# Designing a minibinder against tRNA 2-thiouridine synthesizing protein C

An exposed phenylalanine at the end of a helix marks this site on tRNA 2-thiouridine synthesizing protein C from Marinagarivorans. Around it lies a largely nonpolar patch with a charged rim.

Target sequence: MQPCDLLFIFRHSPYGSSLGREGLEAALAAGAFEQNMAILFLDDGVFQLISNQAAEAIQRKSHQKMSAALPLFGIDTLYAASDSLKARNLDADATTLDVQLLSTDEIRTLMNSAKTVLSF

Starting binder, 82 residues: SKDDEEIFEELLEEFEEFFEELKEKLEENKGGDDAEFFEFLFEVIMRQFRIAMKFAKDKGDYDEAIKLLRKLIRILKKILKM

This is the structural model for those sequences.
Amino acid sequence: MQPCDLLFIFRHSPYGSSLGREGLEAALAAGAFEQNMAILFLDDGVFQLISNQAAEAIQRKSHQKMSAALPLFGIDTLYAASDSLKARNLDADATTLDVQLLSTDEIRTLMNSAKTVLSF
Amino acid sequence: SKDDEEIFEELLEEFEEFFEELKEKLEENKGGDDAEFFEFLFEVIMRQFRIAMKFAKDKGDYDEAIKLLRKLIRILKKILKM
């Protein structure tokens, strides 16, 4: 885990809210100008990593697929909260993104070392 | 500077060429599994392009506009190889 200048924290499910989409777009825009940025998927934000067939069939189809734009746009440092996945019975192996799982202590260190933190 | 404006214009032509190819790829994928993904990429690229144009047009800041256009062209090339 490396220190970063700009940390995006994604906290919201992609379903029933536009905040997941807004955060993704903001991170992609920031990636054009920032060398040392990272994204942390925390709390309900971990749903952005995992496909939910029922919700996608009804409401939103492919937020997880849209997240594939992150490495395409050069944003490669992706983290997910291990405890957030466990609390929601989600398996990190189900994501196609290359994410590093962080403990609560590691997340605290990351947030304290980041120069700027933006939460969505 | 004067050389920066010329570089910007060359990059703009290159961007427009690749962006037209993206439009073609979007049409080819219409109704397919990747349609939403390509539409999303189109929207993101257009937003960043507008930012580049504002740097060049409103502020005369060709350095930032050039940097962003070069990145967008790289991204477009990656998309077109998919």
């Amino acid at each position: 885990m490396q220190p970063c200048d700009l940390l995006f924290i994604f906290r919201h499910s992609p379903y029933g809210s536009s905040l997941g989409r807004e955060g993704l777009e903001a991170a992609l825009a920031a990636g054009a100008f920032e060398q040392n940025m990272a994204i942390l998927f925390l709390d309900d934000g971990v749903f952005q990593l995992i496909s939910n067939q029922a919700a996608e069939a009804i409401q939103r189809k492919s937020h997880q697929k849209m997240s594939a734009a992150l490495p395409l746009f050069g944003i490669d440092t992706l983290y997910a909260a291990s405890d957030s996945l466990k609390a929601r019975n989600l398996d990190a192996d189900a994501t196609t993104l290359d994410v590093q799982l962080l403990s609560t202590d590691e997340i605290r260190t990351l947030m304290n070392s980041a120069k700027t933190v933006l939460s969505f | 500077s004067k050389d920066d404006e010329e570089i910007f214009e060359e990059l703009l032509e290159e961007f427009e060429e690749f962006f037209e190819e993206l439009k073609e790829k979007l049409e080819e994928n219409k109704g397919g599994d990747d349609a939403e993904f390509f539409e999303f990429l189109f929207e993101v690229i257009m937003r960043q392009f507008r930012i580049a144009m504002k740097f060049a047009k409103d502020k005369g800041d060709y350095d930032e506009a050039i940097k962003l256009l070069r990145k967008l062209i790289r991204i477009l090339k990656k998309i077109l190889k998919m």

That phenylalanine is the target's Phe73, which the binder meets with its second and third helices. Every structure and binding verdict here comes from computation rather than experiment. Each trial alters the parent sequence, meaning the best design so far, and only improvements are carried forward.

## Trial 1: Val44Ala and Lys71Phe

Q: What follows from Val44Ala in binder helix 2 together with Lys71Phe in helix 3?

A: The variant is a comparable predicted binder, so neither change stays. Ala44 still touches target Phe73 but no longer reaches Leu28. Phe71 replaces lysine's hydrogen bonds to the target backbone with packing against Gly31, Ala32 and Phe73. Gains and losses may cancel.

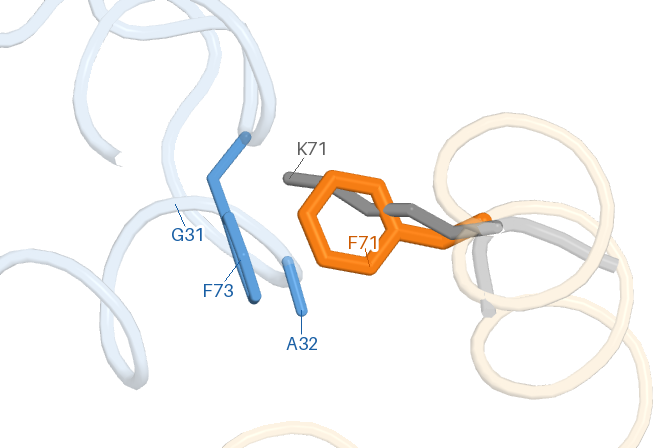
Lys71Phe beside target Gly31, Ala32 and Phe73, with the old side chain gray, the new one orange and target residues blue. These views use one predicted model apiece and draw its polar contacts as dashes; the discussion ignores those that don't recur across predictions.

## Trial 2: Glu36Ser

Q: How does Glu36Ser, early in helix 2, fare?

A: Predicted binding is about the same. Glutamate rests against target Lys61, whereas the short serine only grazes Arg60, Lys61 and Met66, suggesting that the original contact adds little.

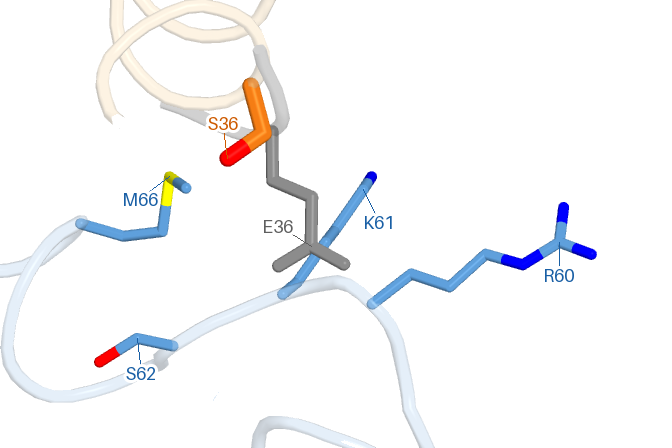
Glu36Ser near target Arg60, Lys61, Ser62 and Met66.

## Trial 3: Lys67Arg

Q: Lys67Arg exchanges one positive side chain for another in helix 3. What results?

A: A better predicted binder results and becomes the parent sequence. Lysine has no steady target contact, but arginine hydrogen-bonds to the backbone of target Ala32. Its longer reach and broad guanidinium group probably make that bond accessible.

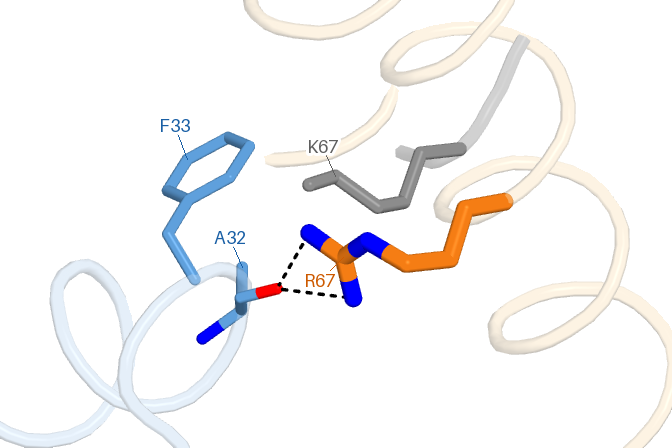
Lys67Arg beside target Ala32 and Phe33.

## Trial 4: Phe55Leu

Q: What happens when Phe55Leu removes a ring from helix 2?

A: The design is neither a better nor a poorer predicted binder. Position 55 loses its contact with target Phe33, while binder Arg67 gains a salt bridge to target Glu34, which may compensate.

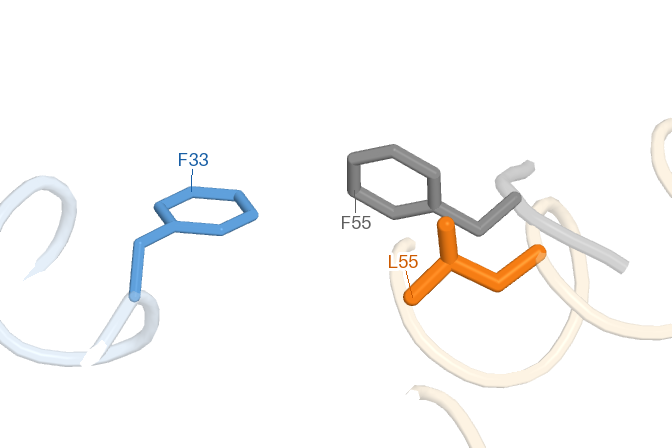
Phe55Leu near target Phe33.

## Trial 5: Phe37Leu

Q: What does Phe37Leu do near the start of helix 2?

A: It makes this parent sequence a poorer predicted binder. Phenylalanine lies across target Lys65, Met66 and Ala68, while leucine holds only Met66. Farther along the helix, some contacts with target Phe73 and Phe33 vanish too. In this setting, leucine seems to cover too little surface.

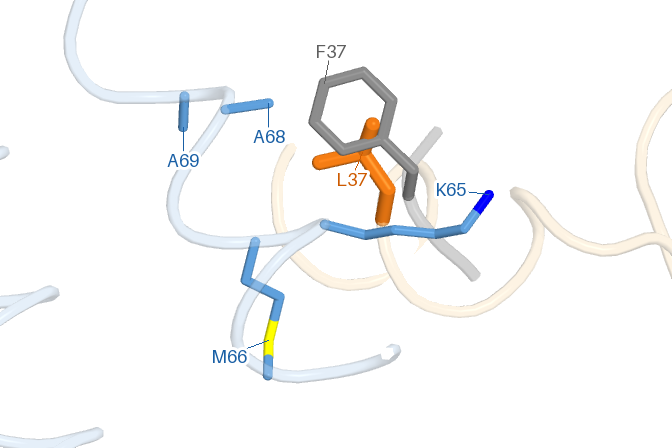
Phe37Leu with target Lys65, Met66, Ala68 and Ala69.

## Trial 6: Leu41Ala and Ile51Val

Q: Leu41Ala and Ile51Val both shorten nonpolar side chains in helix 2. What is the effect?

A: The pair yields a poorer predicted binder. Leu41 sits against target Ala69 and Leu72, but alanine merely brushes Phe73. Val51 preserves the contact with target Phe33. Lost packing at 41 is the likelier cause, though neither change is tested alone.

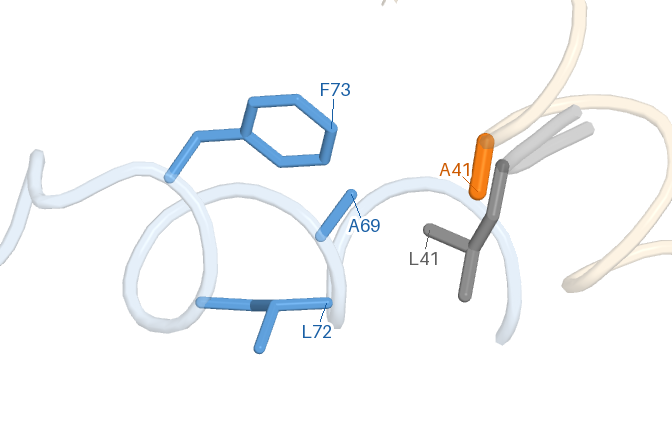
Leu41Ala near target Ala69, Leu72 and Phe73.

## Trial 7: Glu36Asp and Glu64Thr

Q: How does the design respond to Glu36Asp in helix 2 plus Glu64Thr in helix 3?

A: It is a better predicted binder, and both changes join the parent sequence. Position 36 shifts from target Met66, its partner just before this trial, to Lys61. Position 64 skims target Phe33 either way. Binder Lys71 gains a salt bridge to target Glu34, which may help, but credit cannot be divided between the changes.

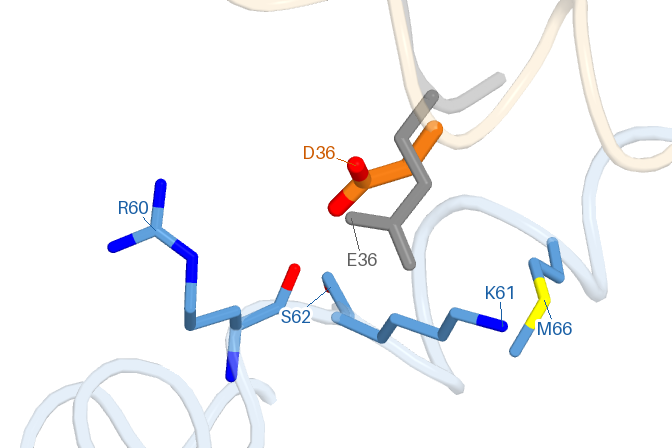
Glu36Asp among target Arg60, Lys61, Ser62 and Met66.

## Trial 8: Glu43Arg

Q: Glu43Arg reverses a charge midway along helix 2. How does it compare?

A: This is a much poorer predicted binder. Glutamate forms a salt bridge with target Arg21, whereas arginine puts a like charge beside it and presumably repels it. Salt bridges from binder Lys71 and Arg74 to target Glu34 also disappear.

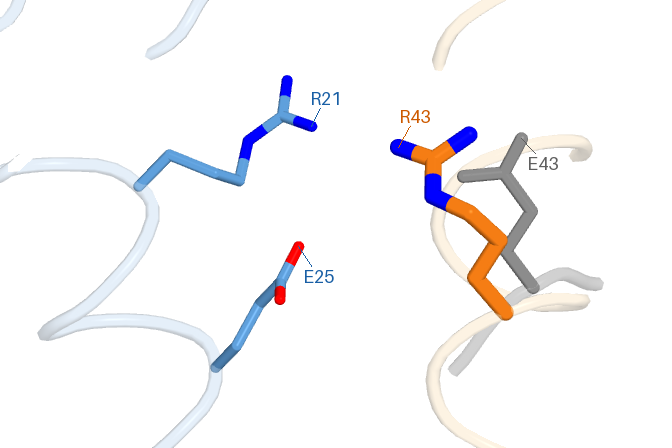
Glu43Arg near target Arg21 and Glu25.

## Trial 9: Phe40Leu

Q: What comes of Phe40Leu in helix 2?

A: Leucine makes a poorer predicted binder. It touches the same target residues as phenylalanine: Arg21, Leu24, Glu25, Leu28 and Met66. It may fill the space between them less fully, and some contacts elsewhere with target Lys65 and Leu72 are lost.

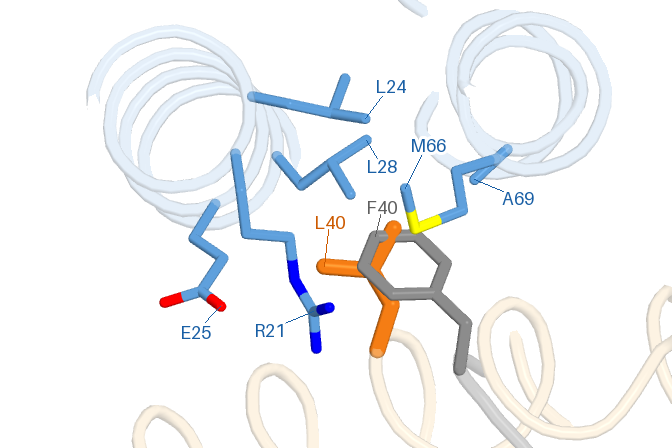
Phe40Leu amid target Arg21, Leu24, Glu25, Leu28 and Met66.

## Trial 10: Phe37Trp

Q: Phe37Trp enlarges a ring in helix 2. What follows?

A: The variant is a far poorer predicted binder. Tryptophan keeps target Met66, Ala68 and Ala69 and adds Lys65 and Leu72, while binder Leu41 loses its own contact with Leu72. The indole may crowd its neighbor, although contacts alone do not explain so large a drop.

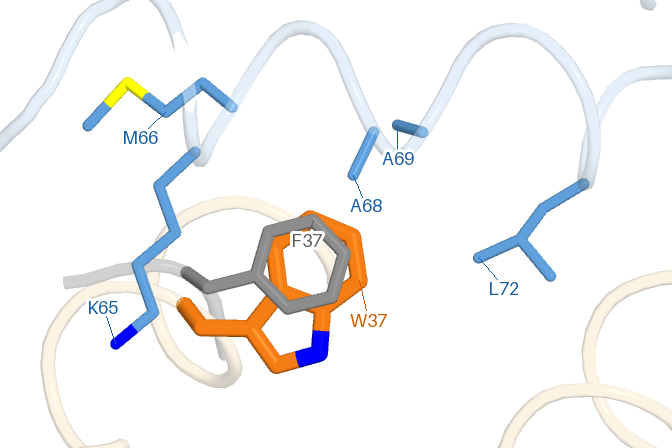
Phe37Trp against target Lys65, Met66, Ala68, Ala69 and Leu72.

## Trial 11: Ile75Tyr

Q: How does Ile75Tyr in helix 3 turn out?

A: A much poorer predicted binder emerges. Tyrosine retains the contact with target Phe73 and adds a hydrogen bond to its backbone, yet binder Phe40 loses target Glu25 and binder Lys71 loses target Ala32. The bulky ring perhaps shifts how both helices sit.

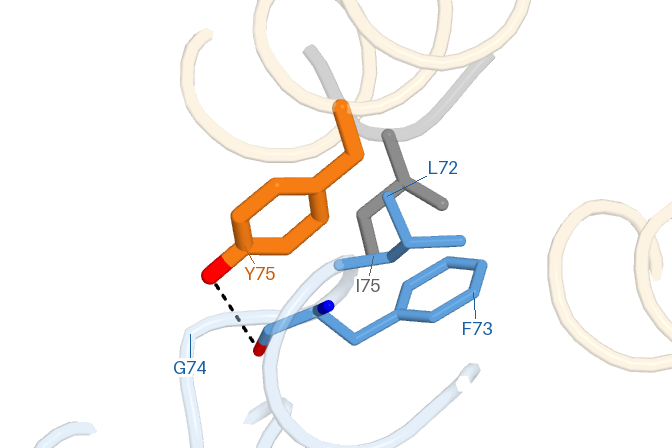
Ile75Tyr beside target Leu72, Phe73 and Gly74.

## Trial 12: Phe37Leu

Q: What does Phe37Leu do in a parent sequence carrying Asp36 and Thr64?

A: Here it gives a better predicted binder and is kept. Leucine matches phenylalanine's contacts with target Met66, Ala68 and Ala69. Binder Asp36 gains a hydrogen bond to the backbone of target Ser62, and binder Glu39 a salt bridge to target Lys61. The reversal from trial 5 suggests that the intervening changes, plausibly the adjacent Asp36, let leucine settle differently.

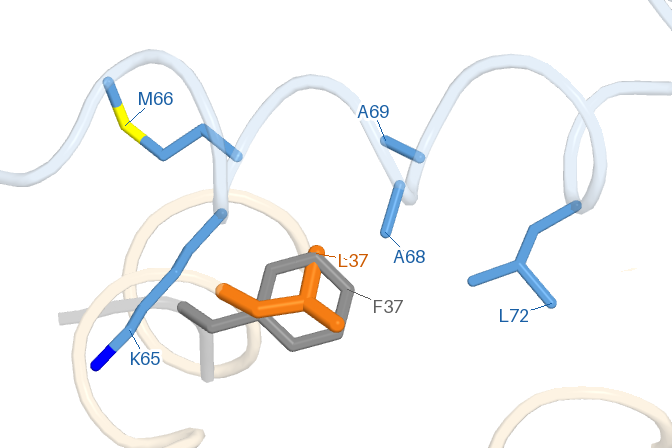
Phe37Leu with target Lys65, Met66, Ala68, Ala69 and Leu72.

## Trial 13: Gln48Ile

Q: Gln48Ile makes a helix 2 position nonpolar. What is the outcome?

A: As a predicted binder, it is roughly level with the parent sequence. Glutamine contacts target Ala29 and Ala32, and isoleucine contacts Ala32 and Phe73, apparently an even exchange.

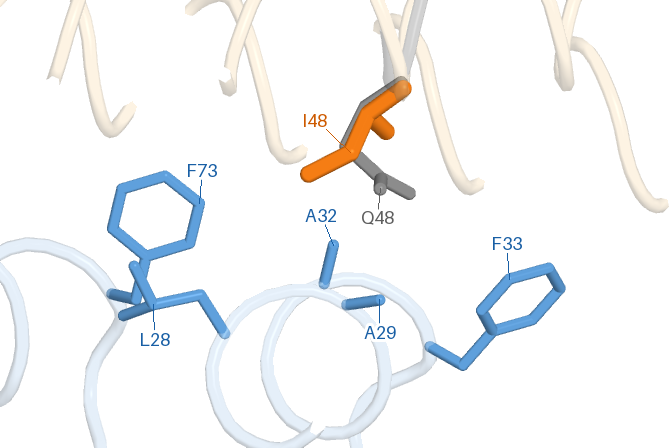
Gln48Ile near target Leu28, Ala29, Ala32, Phe33 and Phe73.

## Trial 14: Lys59Pro

Q: What is the effect of Lys59Pro, late in helix 2?

A: The design becomes a poorer predicted binder. Neither residue makes steady contact with the target, so the effect is probably indirect. Proline lacks the backbone NH used in helical hydrogen bonding and may distort the helix. Consistent with this, binder Gln48 moves from target Ala29 and Ala32 to the backbone of Leu28.

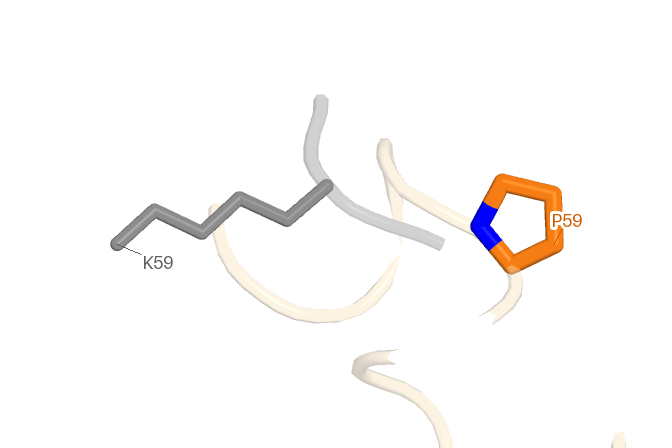
Lys59Pro, with the old binder laid onto the new pose and no target residue close enough to draw.

## Trial 15: Phe40Tyr and Phe55Tyr

Q: Phe40Tyr and Phe55Tyr each add a hydroxyl to a helix 2 ring. How do they fare?

A: Together they make a poorer predicted binder. Tyr40 keeps target Leu24, Leu28 and Met66 but loses Arg21, Glu25 and Ala69, while Tyr55 stays on target Phe33. That points toward position 40 without isolating it.

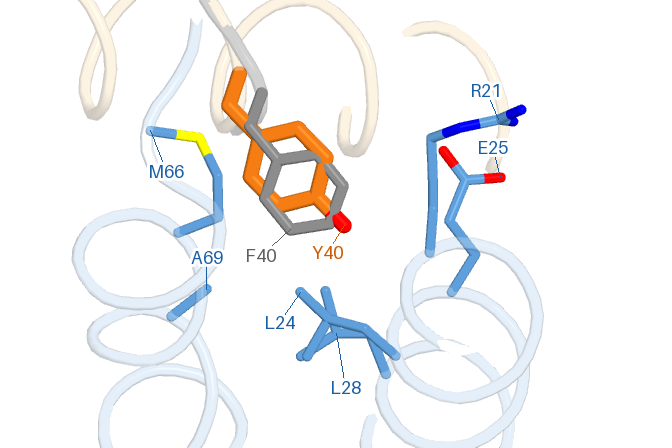
Phe40Tyr amid target Arg21, Leu24, Glu25, Leu28, Met66 and Ala69.

## Trial 16: Phe40Tyr

Q: What does Phe40Tyr do alone?

A: It too gives a poorer predicted binder. The ring again loses target Arg21 and Glu25, and binder Glu43 loses its salt bridge to Arg21. The hydroxyl probably fits badly in this mostly nonpolar hollow, where burying a polar group is costly.

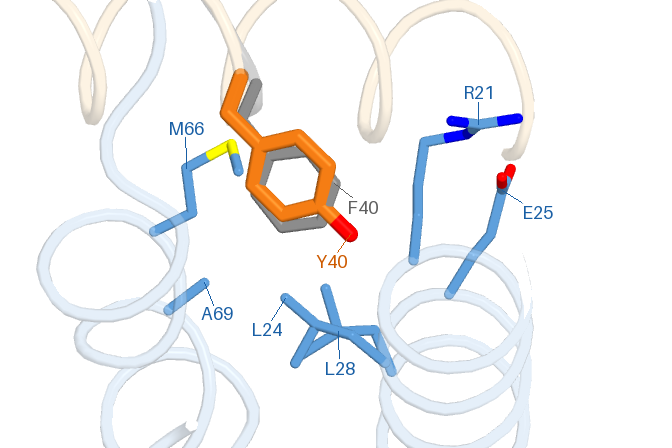
Phe40Tyr alone, with target Arg21, Leu24, Glu25, Leu28, Met66 and Ala69.

## Trial 17: Glu43Lys

Q: How does Glu43Lys in helix 2 compare with the parent sequence?

A: It is a far poorer predicted binder. Lysine pairs with target Glu25 in place of Arg21, and binder Asp36 slips off target Lys61. Taken with trial 8, this suggests that the bridge to Arg21 matters specifically and that another ion pair is no substitute.

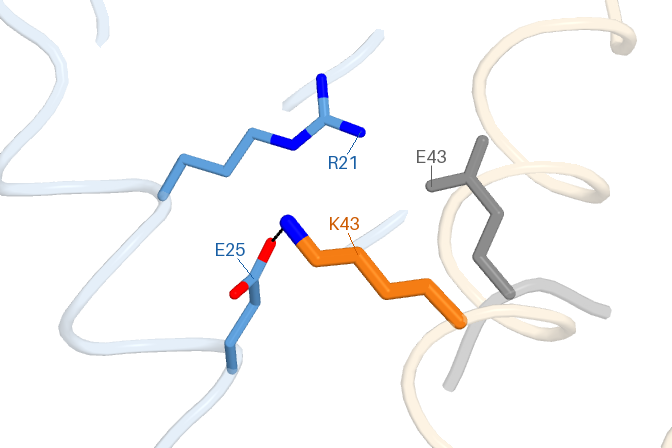
Glu43Lys near target Arg21 and Glu25.

## Trial 18: Leu37Glu

Q: Leu37Glu adds a negative charge early in helix 2. What happens?

A: The result is a much poorer predicted binder, with no reliably modelled position on the target. Leucine lies against target Met66, Ala68 and Ala69. Glutamate's contacts are unknown, but a carboxylate would likely be unfavorable on that nonpolar surface.

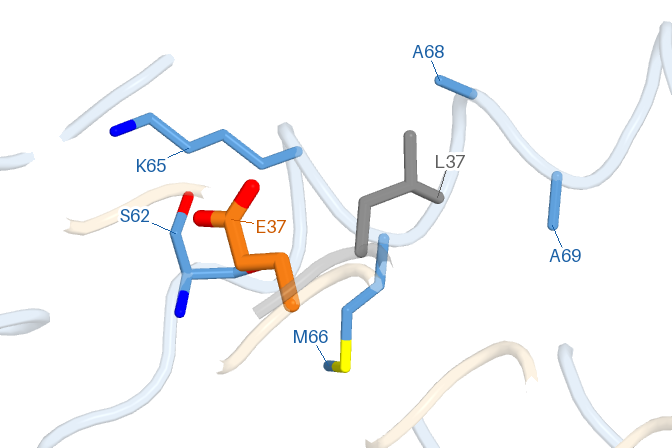
Leu37Glu laid onto the earlier design's pose, near target Ser62, Lys65, Met66, Ala68 and Ala69.

## Trial 19: Asp36Ser and Glu43Asp

Q: What comes of combining Asp36Ser and Glu43Asp in helix 2?

A: The combination is a far poorer predicted binder. Ser36 gives up target Lys61 and the hydrogen bond to Ser62, only grazing Ser62 and Met66. Asp43 keeps its charge but appears too short to bridge to target Arg21. Either loss could contribute, since serine's neutral result in trial 2 belongs to a different parent sequence.

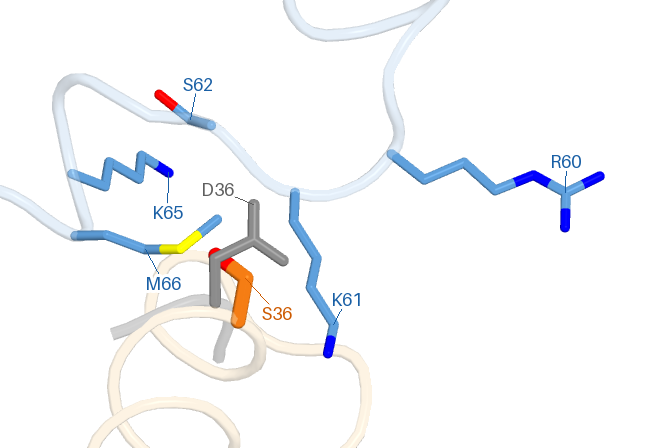
Asp36Ser near target Arg60, Lys61, Ser62, Lys65 and Met66.

## The resulting design

The best design comes from trial 12 and carries Glu36Asp, Phe37Leu, Glu64Thr and Lys67Arg. It is a far better predicted binder than the start, with a confidently modelled interface.

Final sequence: SKDDEEIFEELLEEFEEFFEELKEKLEENKGGDDADLFEFLFEVIMRQFRIAMKFAKDKGDYDTAIRLLRKLIRILKKILKM

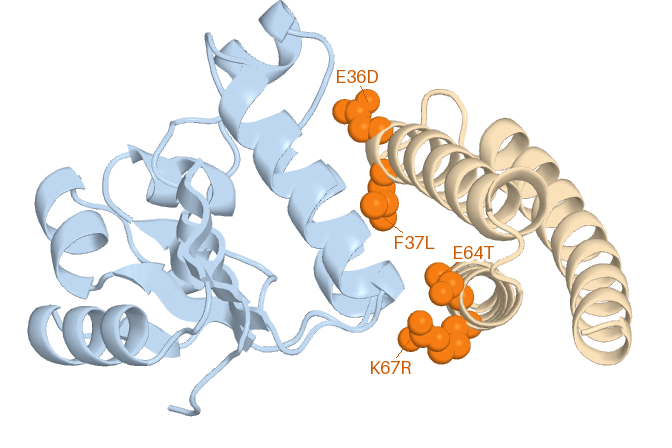
The whole final complex, with the target pale blue, the binder pale orange and side chains that differ from the start as orange spheres.

## What this target wants from a binder

The predictions favor a closely fitted nonpolar stripe along binder helix 2. Position 40 prefers phenylalanine to leucine or tyrosine in the hollow around target Leu24, Leu28 and Met66. Position 37 suits a moderately sized hydrophobic residue, with leucine ahead of phenylalanine once Asp36 and Thr64 are present. Binder Leu41, Val44 and, from helix 3, Ile75 cover target Leu72 and Phe73.

At the rim, the predictions most clearly favor glutamate at 43, with the charge and length to pair with target Arg21. Binder Asp36 and Glu39 meet the target loop at Lys61 and Ser62, while binder Lys71 and Arg74 pair with target Glu34. Arginine is preferred to lysine at 67, although its hydrogen bond is not a steady feature of the final model. Positions 48 and 55 tolerate isoleucine and leucine, respectively.

The predictions disfavor positive charge at 43, glutamate or tryptophan at 37, tyrosine at 75 and proline at 59. Extra contacts from a bulkier side chain do not ensure a better predicted binder, and a change judged in one parent sequence can fare differently in another.